The target is a DUF4240 domain-containing protein from Neisseriaceae.

Target sequence: MKWAIYKENSRDLGFALACLDYQAITIEELKKWLDIVLMDTPTEELPNYFFNLVDADQDHFANDIGYTPGSNLSRYEKYALEGIAYIRKVRPLIDMVVKEETALKALQNNPQILERFKKFFPFVEI

Starting binder sequence: MPPELREMLSKMNPDQQAKALSLVQASMNRQHRRHGYTRRQFFQSPEFRDLLRFMGRLFLGYR

The predicted pose of the binder on its target:
Amino acid sequence: MKWAIYKENSRDLGFALACLDYQAITIEELKKWLDIVLMDTPTEELPNYFFNLVDADQDHFANDIGYTPGSNLSRYEKYALEGIAYIRKVRPLIDMVVKEETALKALQNNPQILERFKKFFPFVEI
Amino acid sequence: MPPELREMLSKMNPDQQAKALSLVQASMNRQHRRHGYTRRQFFQSPEFRDLLRFMGRLFLGYR
Repeated sequence: MKWAIYKENSRDLGFALACLDYQAITIEELKKWLDIVLMDTPTEELPNYFFNLVDADQDHFANDIGYTPGSNLSRYEKYALEGIAYIRKVRPLIDMVVKEETALKALQNNPQILERFKKFFPFVEI
Repeated sequence: MPPELREMLSKMNPDQQAKALSLVQASMNRQHRRHGYTRRQFFQSPEFRDLLRFMGRLFLGYR
């Protein structure tokens, strides 16, 4: 399967949601990614809950999905997502877990996070 | 089935049609839970009009 968006393998859905949670993307950008997945995946391969996400907001994703998608991101990989948030500044950056210097260093030390981010969100300039 | 939905579906391939109908059913179920909409009320609702615009943009390249 191209996208890992299933209960037994939710690594890609978990990554996209982590990007939202760690403020690296906006809800509108997450929805654009959901559109890409919708178009890339044959209808019979889409989980039923996927069709509920069109009208989603950040506070209701878990209710619509019915399980907690796992990202398998390390602590430092999550800091790297905050590094993207500090660079992009598309959200108010309230309640950040780490300081900008720490987040940017984590991003620098975990280049696979930026590579994956660009693959998920090709419509984002970073 | 509303005429505008039938018209849009006529322009789609079978996979797009299946996605569109699944999106409509999911939205109808959601608006029933949220607002108590009947089927008629749903098809007259702003939520349905928004969904039509979304599907037109996504599947048919509309603005």

Every structure here, and every gain or loss in binding, is computed rather than measured.

## Step 1: R30→T

Is the binder's R30→T variant worth synthesizing, judging by its predicted affinity? No, it is predicted to bind far worse. R30, on helix 2, forms a salt bridge with target D55 and a hydrogen bond to the backbone of target N52. Threonine is short and uncharged, so it probably supplies neither, though the variant has no reliable pose to confirm this. The starting binder remains the working design.

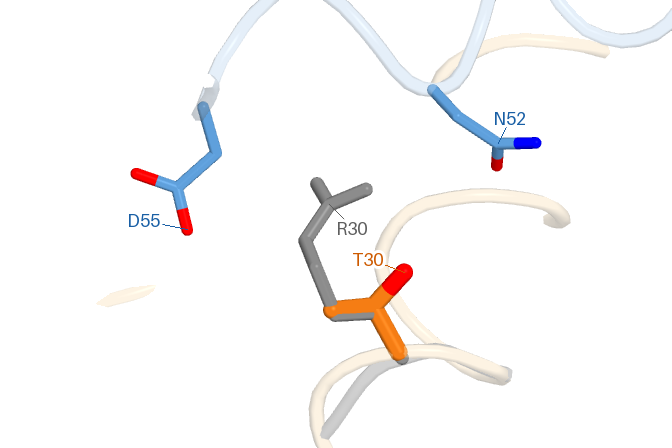
R30→T overlaid on the earlier pose near target N52 and D55, with the old side chain gray, the new one orange and target residues blue. Here and below, any dashes link polar atoms that lie close in one sampled model; the text goes by what most predictions agree on, which may be fewer bonds.

## Step 2: S22→D/L23→Y

After S22→D/L23→Y, how well is this binder predicted to bind? Much less well. Both helix 2 residues lie against target F51, and L23 also meets target V54. The variant cannot be placed with confidence, but a charge beside these nonpolar groups could be costly, as could a bulky ring. Neither replacement is kept.

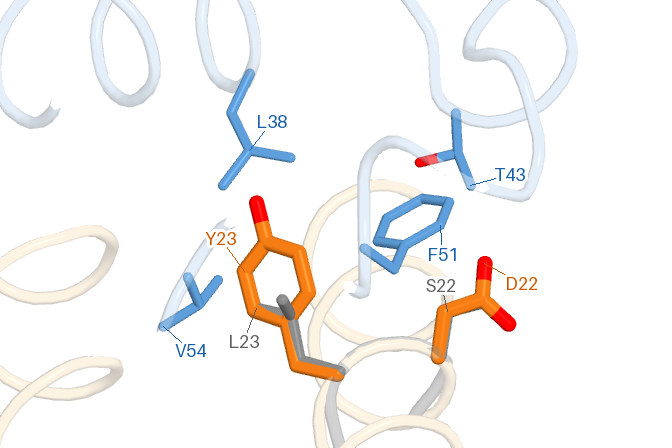
S22→D/L23→Y overlaid on the earlier pose, with target L38, T43, F51 and V54.

## Step 3: K19→Q/F54→L

In which direction does K19→Q/F54→L push predicted binding? Sharply downward, so the pair is dropped. Binder K19 hydrogen-bonds to the backbone of target L38 and T41 while resting against L38, T43 and F51. Binder F54, on helix 4, touches target D35. The new pose is uncertain, but glutamine lacks lysine's reach and charge, and leucine offers less surface than phenylalanine.

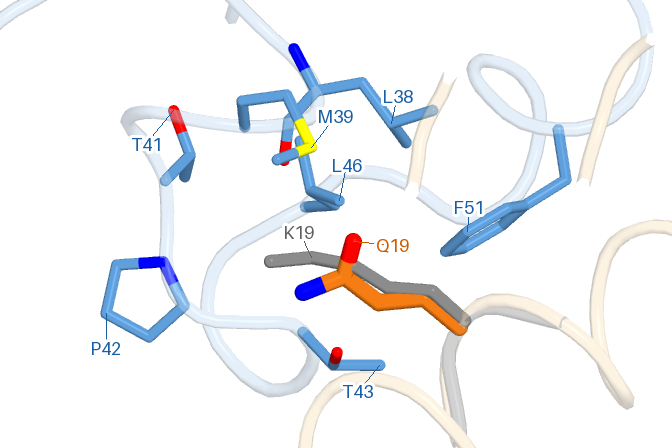
K19→Q overlaid on the earlier pose, with target residues including L38, T41, T43 and F51.

## Step 4: L23→E/R30→S

Is L23→E/R30→S worth pursuing? No, its predicted binding is far worse, and no dependable pose emerges. Glutamate would bring a charge to the nonpolar patch at target F51 and V54, while serine cannot replace arginine's salt bridge to target D55. Either could explain the loss, and the working design stands.

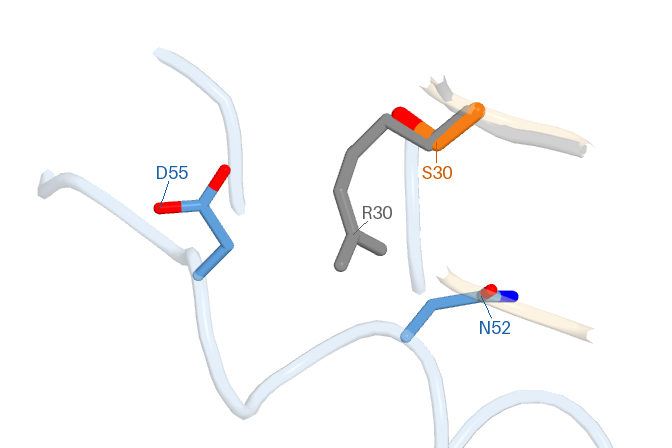
R30→S overlaid on the earlier pose beside target N52 and D55.

## Step 5: K19→S/L58→I

Does K19→S/L58→I merit synthesis? No, it is expected to bind far worse and is set aside. Serine is likely too short for the backbone sites that K19 reaches. Isoleucine branches closer to the main chain than leucine, which may disturb the fit of binder L58, on helix 4, against target D35, L38 and M39. Without a trustworthy pose, both explanations are tentative.

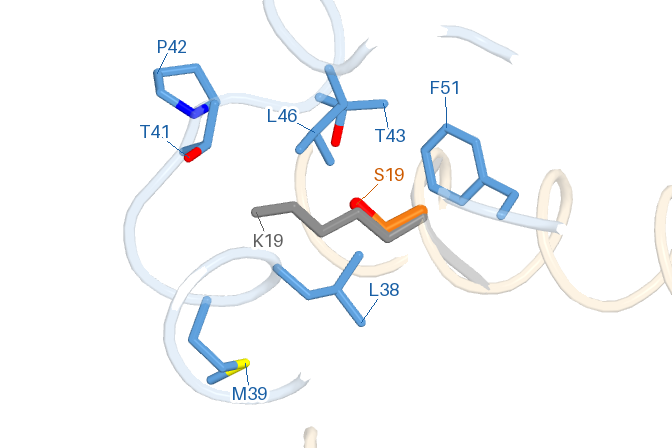
K19→S overlaid on the earlier pose, with target residues including L38, T41 and T43.

## Step 6: A26→V/L58→F

How well is the binder expected to bind after A26→V/L58→F? Less well, so neither is retained. Binder A26 sits against target F51, and L58 against the target helix bearing D35, L38 and M39. Both replacements add bulk where the partners already touch. Crowding is plausible, but the modelled pose is too uncertain to show it.

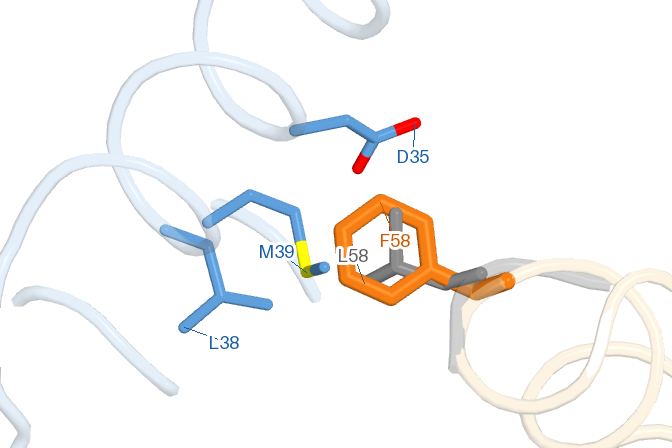
L58→F beside target D35, L38 and M39.

## Step 7: K19→R/L23→I

Which way does K19→R/L23→I move predicted binding? Far downward, and the pair is discarded. Arginine preserves the charge, but its broad, flat tip may not suit the backbone site at target L38 and T41. Isoleucine stays hydrophobic but presents a different shape to target F51 and V54. No reliable pose settles which matters.

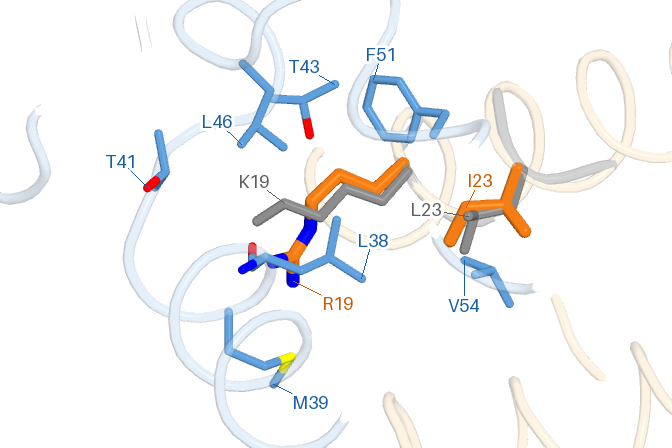
K19→R/L23→I overlaid on the earlier pose, with target residues including L38, T41, F51 and V54.

## Step 8: K19→R/F54→M

Is K19→R/F54→M worth taking further? No, it is expected to bind far worse, and its placement is unresolved. Methionine trades the ring beside target D35 for a flexible chain. Arginine at binder position 19 now features in two large losses, suggesting that positive charge alone is insufficient there, although neither step tests it alone. The working design is unchanged.

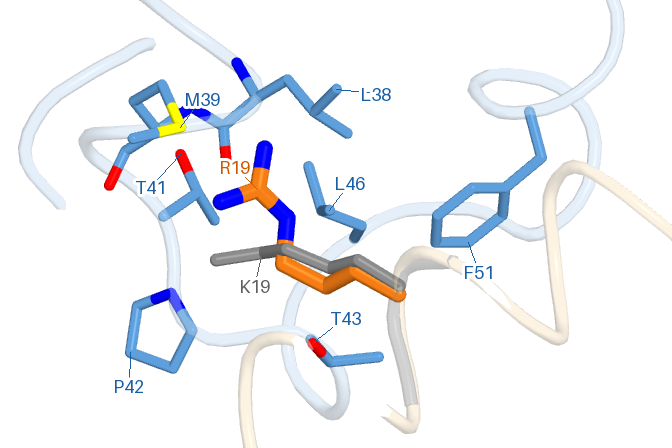
K19→R overlaid on the earlier pose, with target residues including L38, T41 and F51.

## Step 9: A26→S/R30→Y

Is A26→S/R30→Y worth making, going by its computed affinity? No, it is predicted to bind far worse and is left behind. Serine puts a hydroxyl where alanine meets the ring of target F51, and tyrosine gives up the charge that pairs with target D55. The pose is unreliable, but every variant so far that removes this salt bridge has fared badly.

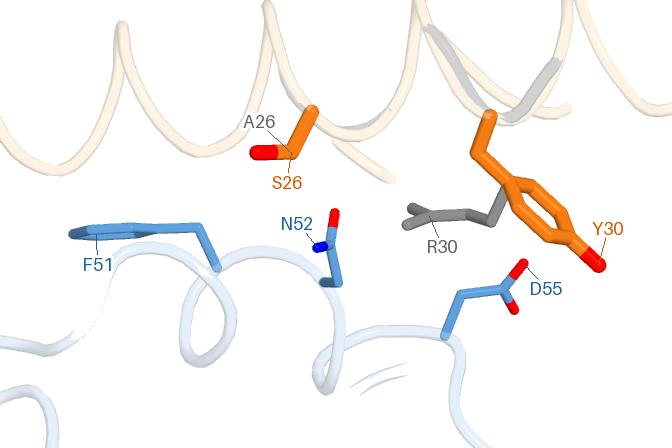
A26→S/R30→Y overlaid on the earlier pose near target F51, N52 and D55.

## Step 10: S22→L/L51→R

After S22→L/L51→R, how well is this binder predicted to bind? Better than before, and this becomes the working design. L22 keeps serine's contact with target F51, using a larger, nonpolar side chain suited to an aromatic ring. Binder L51, on helix 4, had no stable contact, whereas R51 forms a salt bridge with target D55. Either replacement could account for the gain.

Meanwhile, binder R30 switches its salt bridge to target D64, binder A26 picks up target N52, and binder F59 loses target M39.

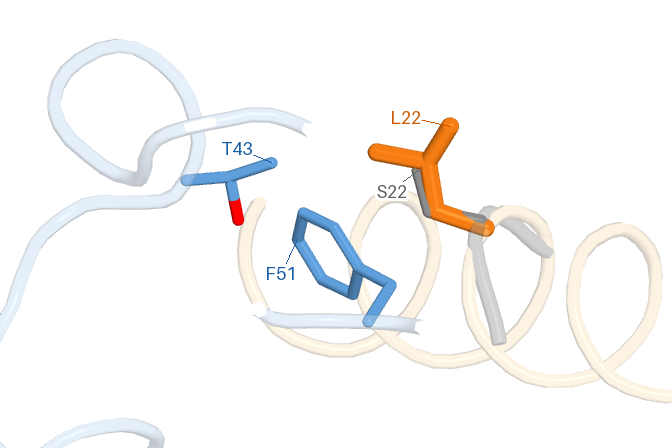
S22→L beside target T43 and F51.

## Step 11: R30→N/R51→K

In which direction does R30→N/R51→K push predicted binding? Upward, and both replacements are carried forward. N30 only grazes target D55, giving up arginine's bonds to target N52 and D64, while K51 preserves the salt bridge to D55. Binder F59 regains target M39, and binder L58 loses target L38.

These contacts do not clearly explain the gain. They do suggest why R30 is now dispensable: binder position 51 supplies the positive partner for D55 that the earlier variants lacked.

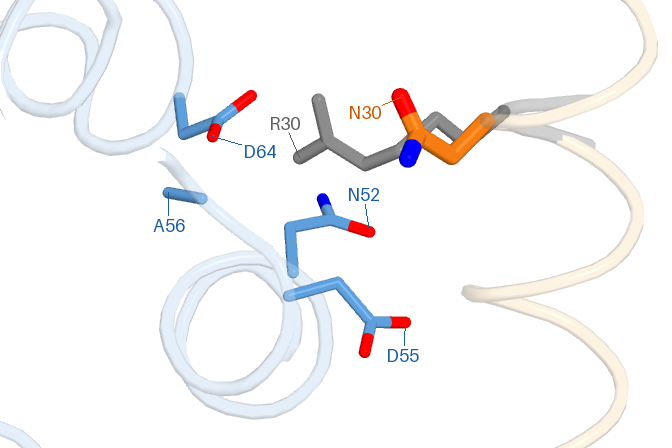
R30→N with target N52, D55, A56 and D64.

## Step 12: K19→T/L58→M

Is K19→T/L58→M worth pursuing? No, predicted binding falls steeply, and the pair is rejected. Threonine probably cannot reach the backbone of target L38 and T41, and methionine may sit differently from leucine against target D35 and M39. No convincing pose emerges, as with every earlier replacement of K19.

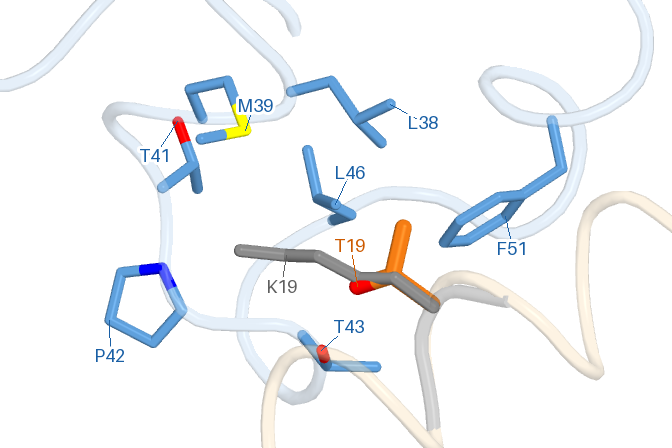
K19→T overlaid on the earlier pose, with target residues including L38, T41 and T43.

## Step 13: L58→N

Is L58→N worth synthesizing? No, it is predicted to bind worse, so leucine stays. Asparagine still touches target M39 but loses target D35, and a new contact between binder F54 and target L38 apparently does not compensate. This lone replacement suggests that a small polar amide covers the target helix less well than leucine.

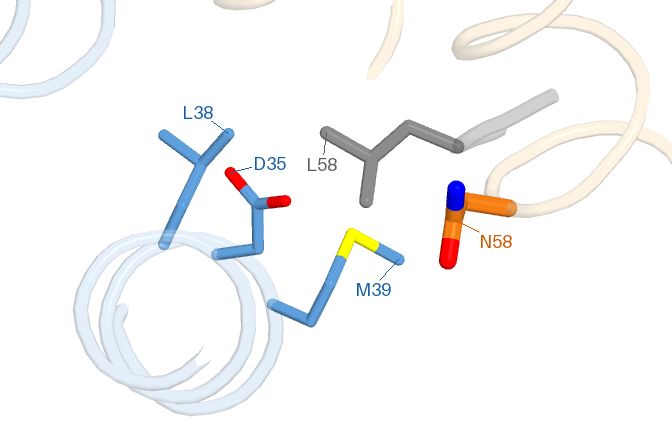
L58→N beside target D35, L38 and M39.

## Step 14: F54→H

How well is the binder expected to bind after F54→H? Better than before, and H54 joins the working design. Phenylalanine merely rests against target D35. Histidine keeps that contact and adds a hydrogen bond to the same residue. With nothing else replaced, the gain belongs to histidine, likely because its polar ring suits an acidic neighbor.

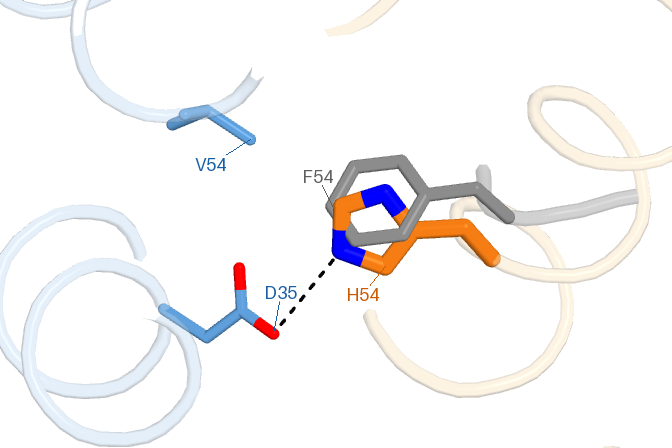
F54→H beside target D35 and V54.

## Step 15: L22→E

Which way does L22→E move predicted binding? Downward, so L22 is retained. Glutamate leaves target F51 and hydrogen-bonds to target T43, close to the like charge of target E44. The pose shifts: binder K19 gains contacts with target M39 and T43, and binder R33 with target N48, but binder D15 loses its hydrogen bonds to T43. The new contacts seem not to repay these losses and the repulsion.

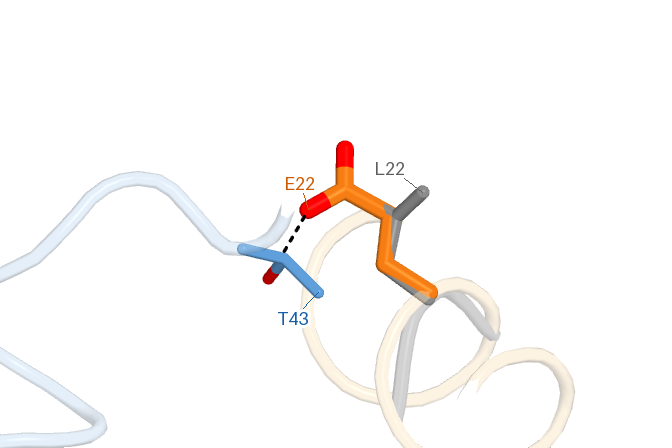
L22→E near target T43, with the old binder overlaid on the new pose.

## Step 16: N30→Y/L58→F

Is N30→Y/L58→F worth following up? No, it is predicted to bind far worse and is not adopted. Y30 exchanges a glancing contact with target D55 for a hydrogen bond to target D57. F58 keeps target D35 and M39 and, along with binder F59, reaches target L38. However, binder H54 no longer lies against D35. The larger rings may strain the fit, but the contacts alone do not explain so large a drop.

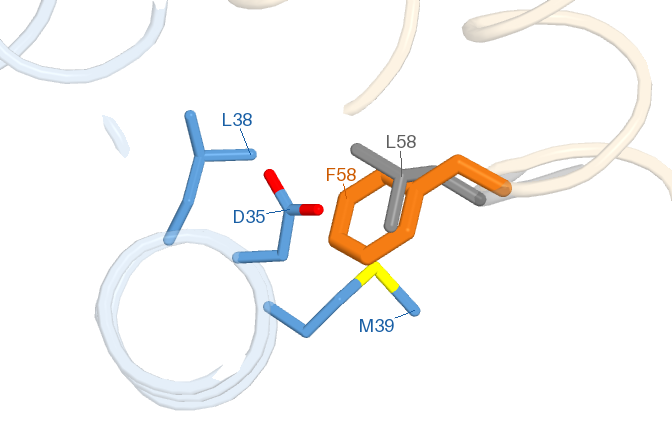
L58→F with target D35, L38 and M39.

## Step 17: D15→E/L23→I

Does the predicted affinity of D15→E/L23→I make it worth synthesizing? No, it is expected to bind worse, and the working design stands. E15 keeps the side-chain hydrogen bonds to target T43 but loses the one from its own backbone, and remains near target E44. I23 holds target F51 and V54 but misses target L38, which L23 reaches in the working design. Binder A18, K19 and H54 also lose close contact with target T43, F51 and D35, respectively, suggesting that small changes in shape loosen the wider interface.

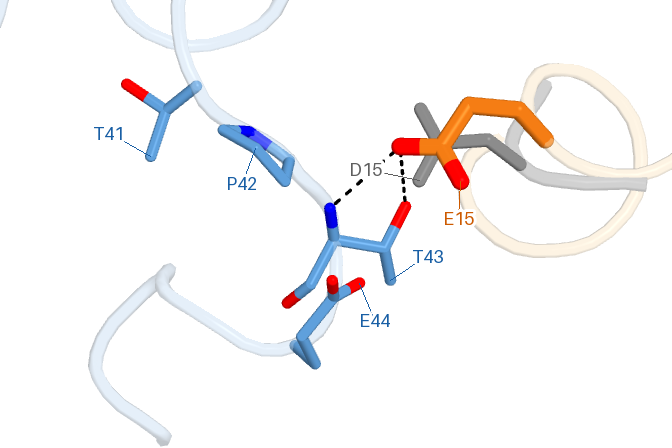
D15→E beside target T41, P42, T43 and E44.

## What this target wants

The best design carries S22→L/R30→N/L51→K/F54→H and is predicted to bind far better than the start, with a confidently modelled interface.

Final sequence: MPPELREMLSKMNPDQQAKALLLVQASMNNQHRRHGYTRRQFFQSPEFRDKLRHMGRLFLGYR

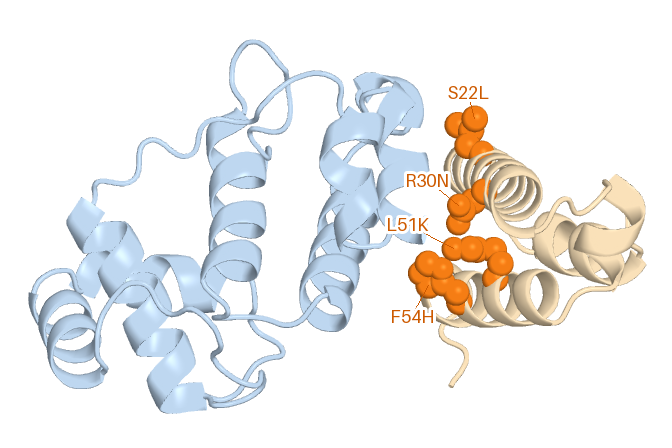
The final complex, with the target pale blue, the binder pale orange and side chains that differ from the start as orange spheres.

On binder helix 2, the predictions favor nonpolar residues around target F51: leucine at 22 and 23, and a small alanine at 26. They also favor keeping D15 and A18 against target T43, and K19 hydrogen-bonded to the backbone of target L38 and T41. The backbone of binder S27 adds a hydrogen bond to target D55.

On helix 4, they favor a positive side chain at 51 for target D55, a hydrogen-bonding histidine at 54 for target D35, and hydrophobic L58 and F59 against target M39. With K51 present, asparagine serves at binder position 30.

The predictions argue against leaving target D55 without a positive partner, placing acids at binder positions 22 or 23, and making position 58 polar or bulkier. Every variant replacing K19 or L23 also fares worse, even with similar side chains, though each carries a second replacement that may share the blame.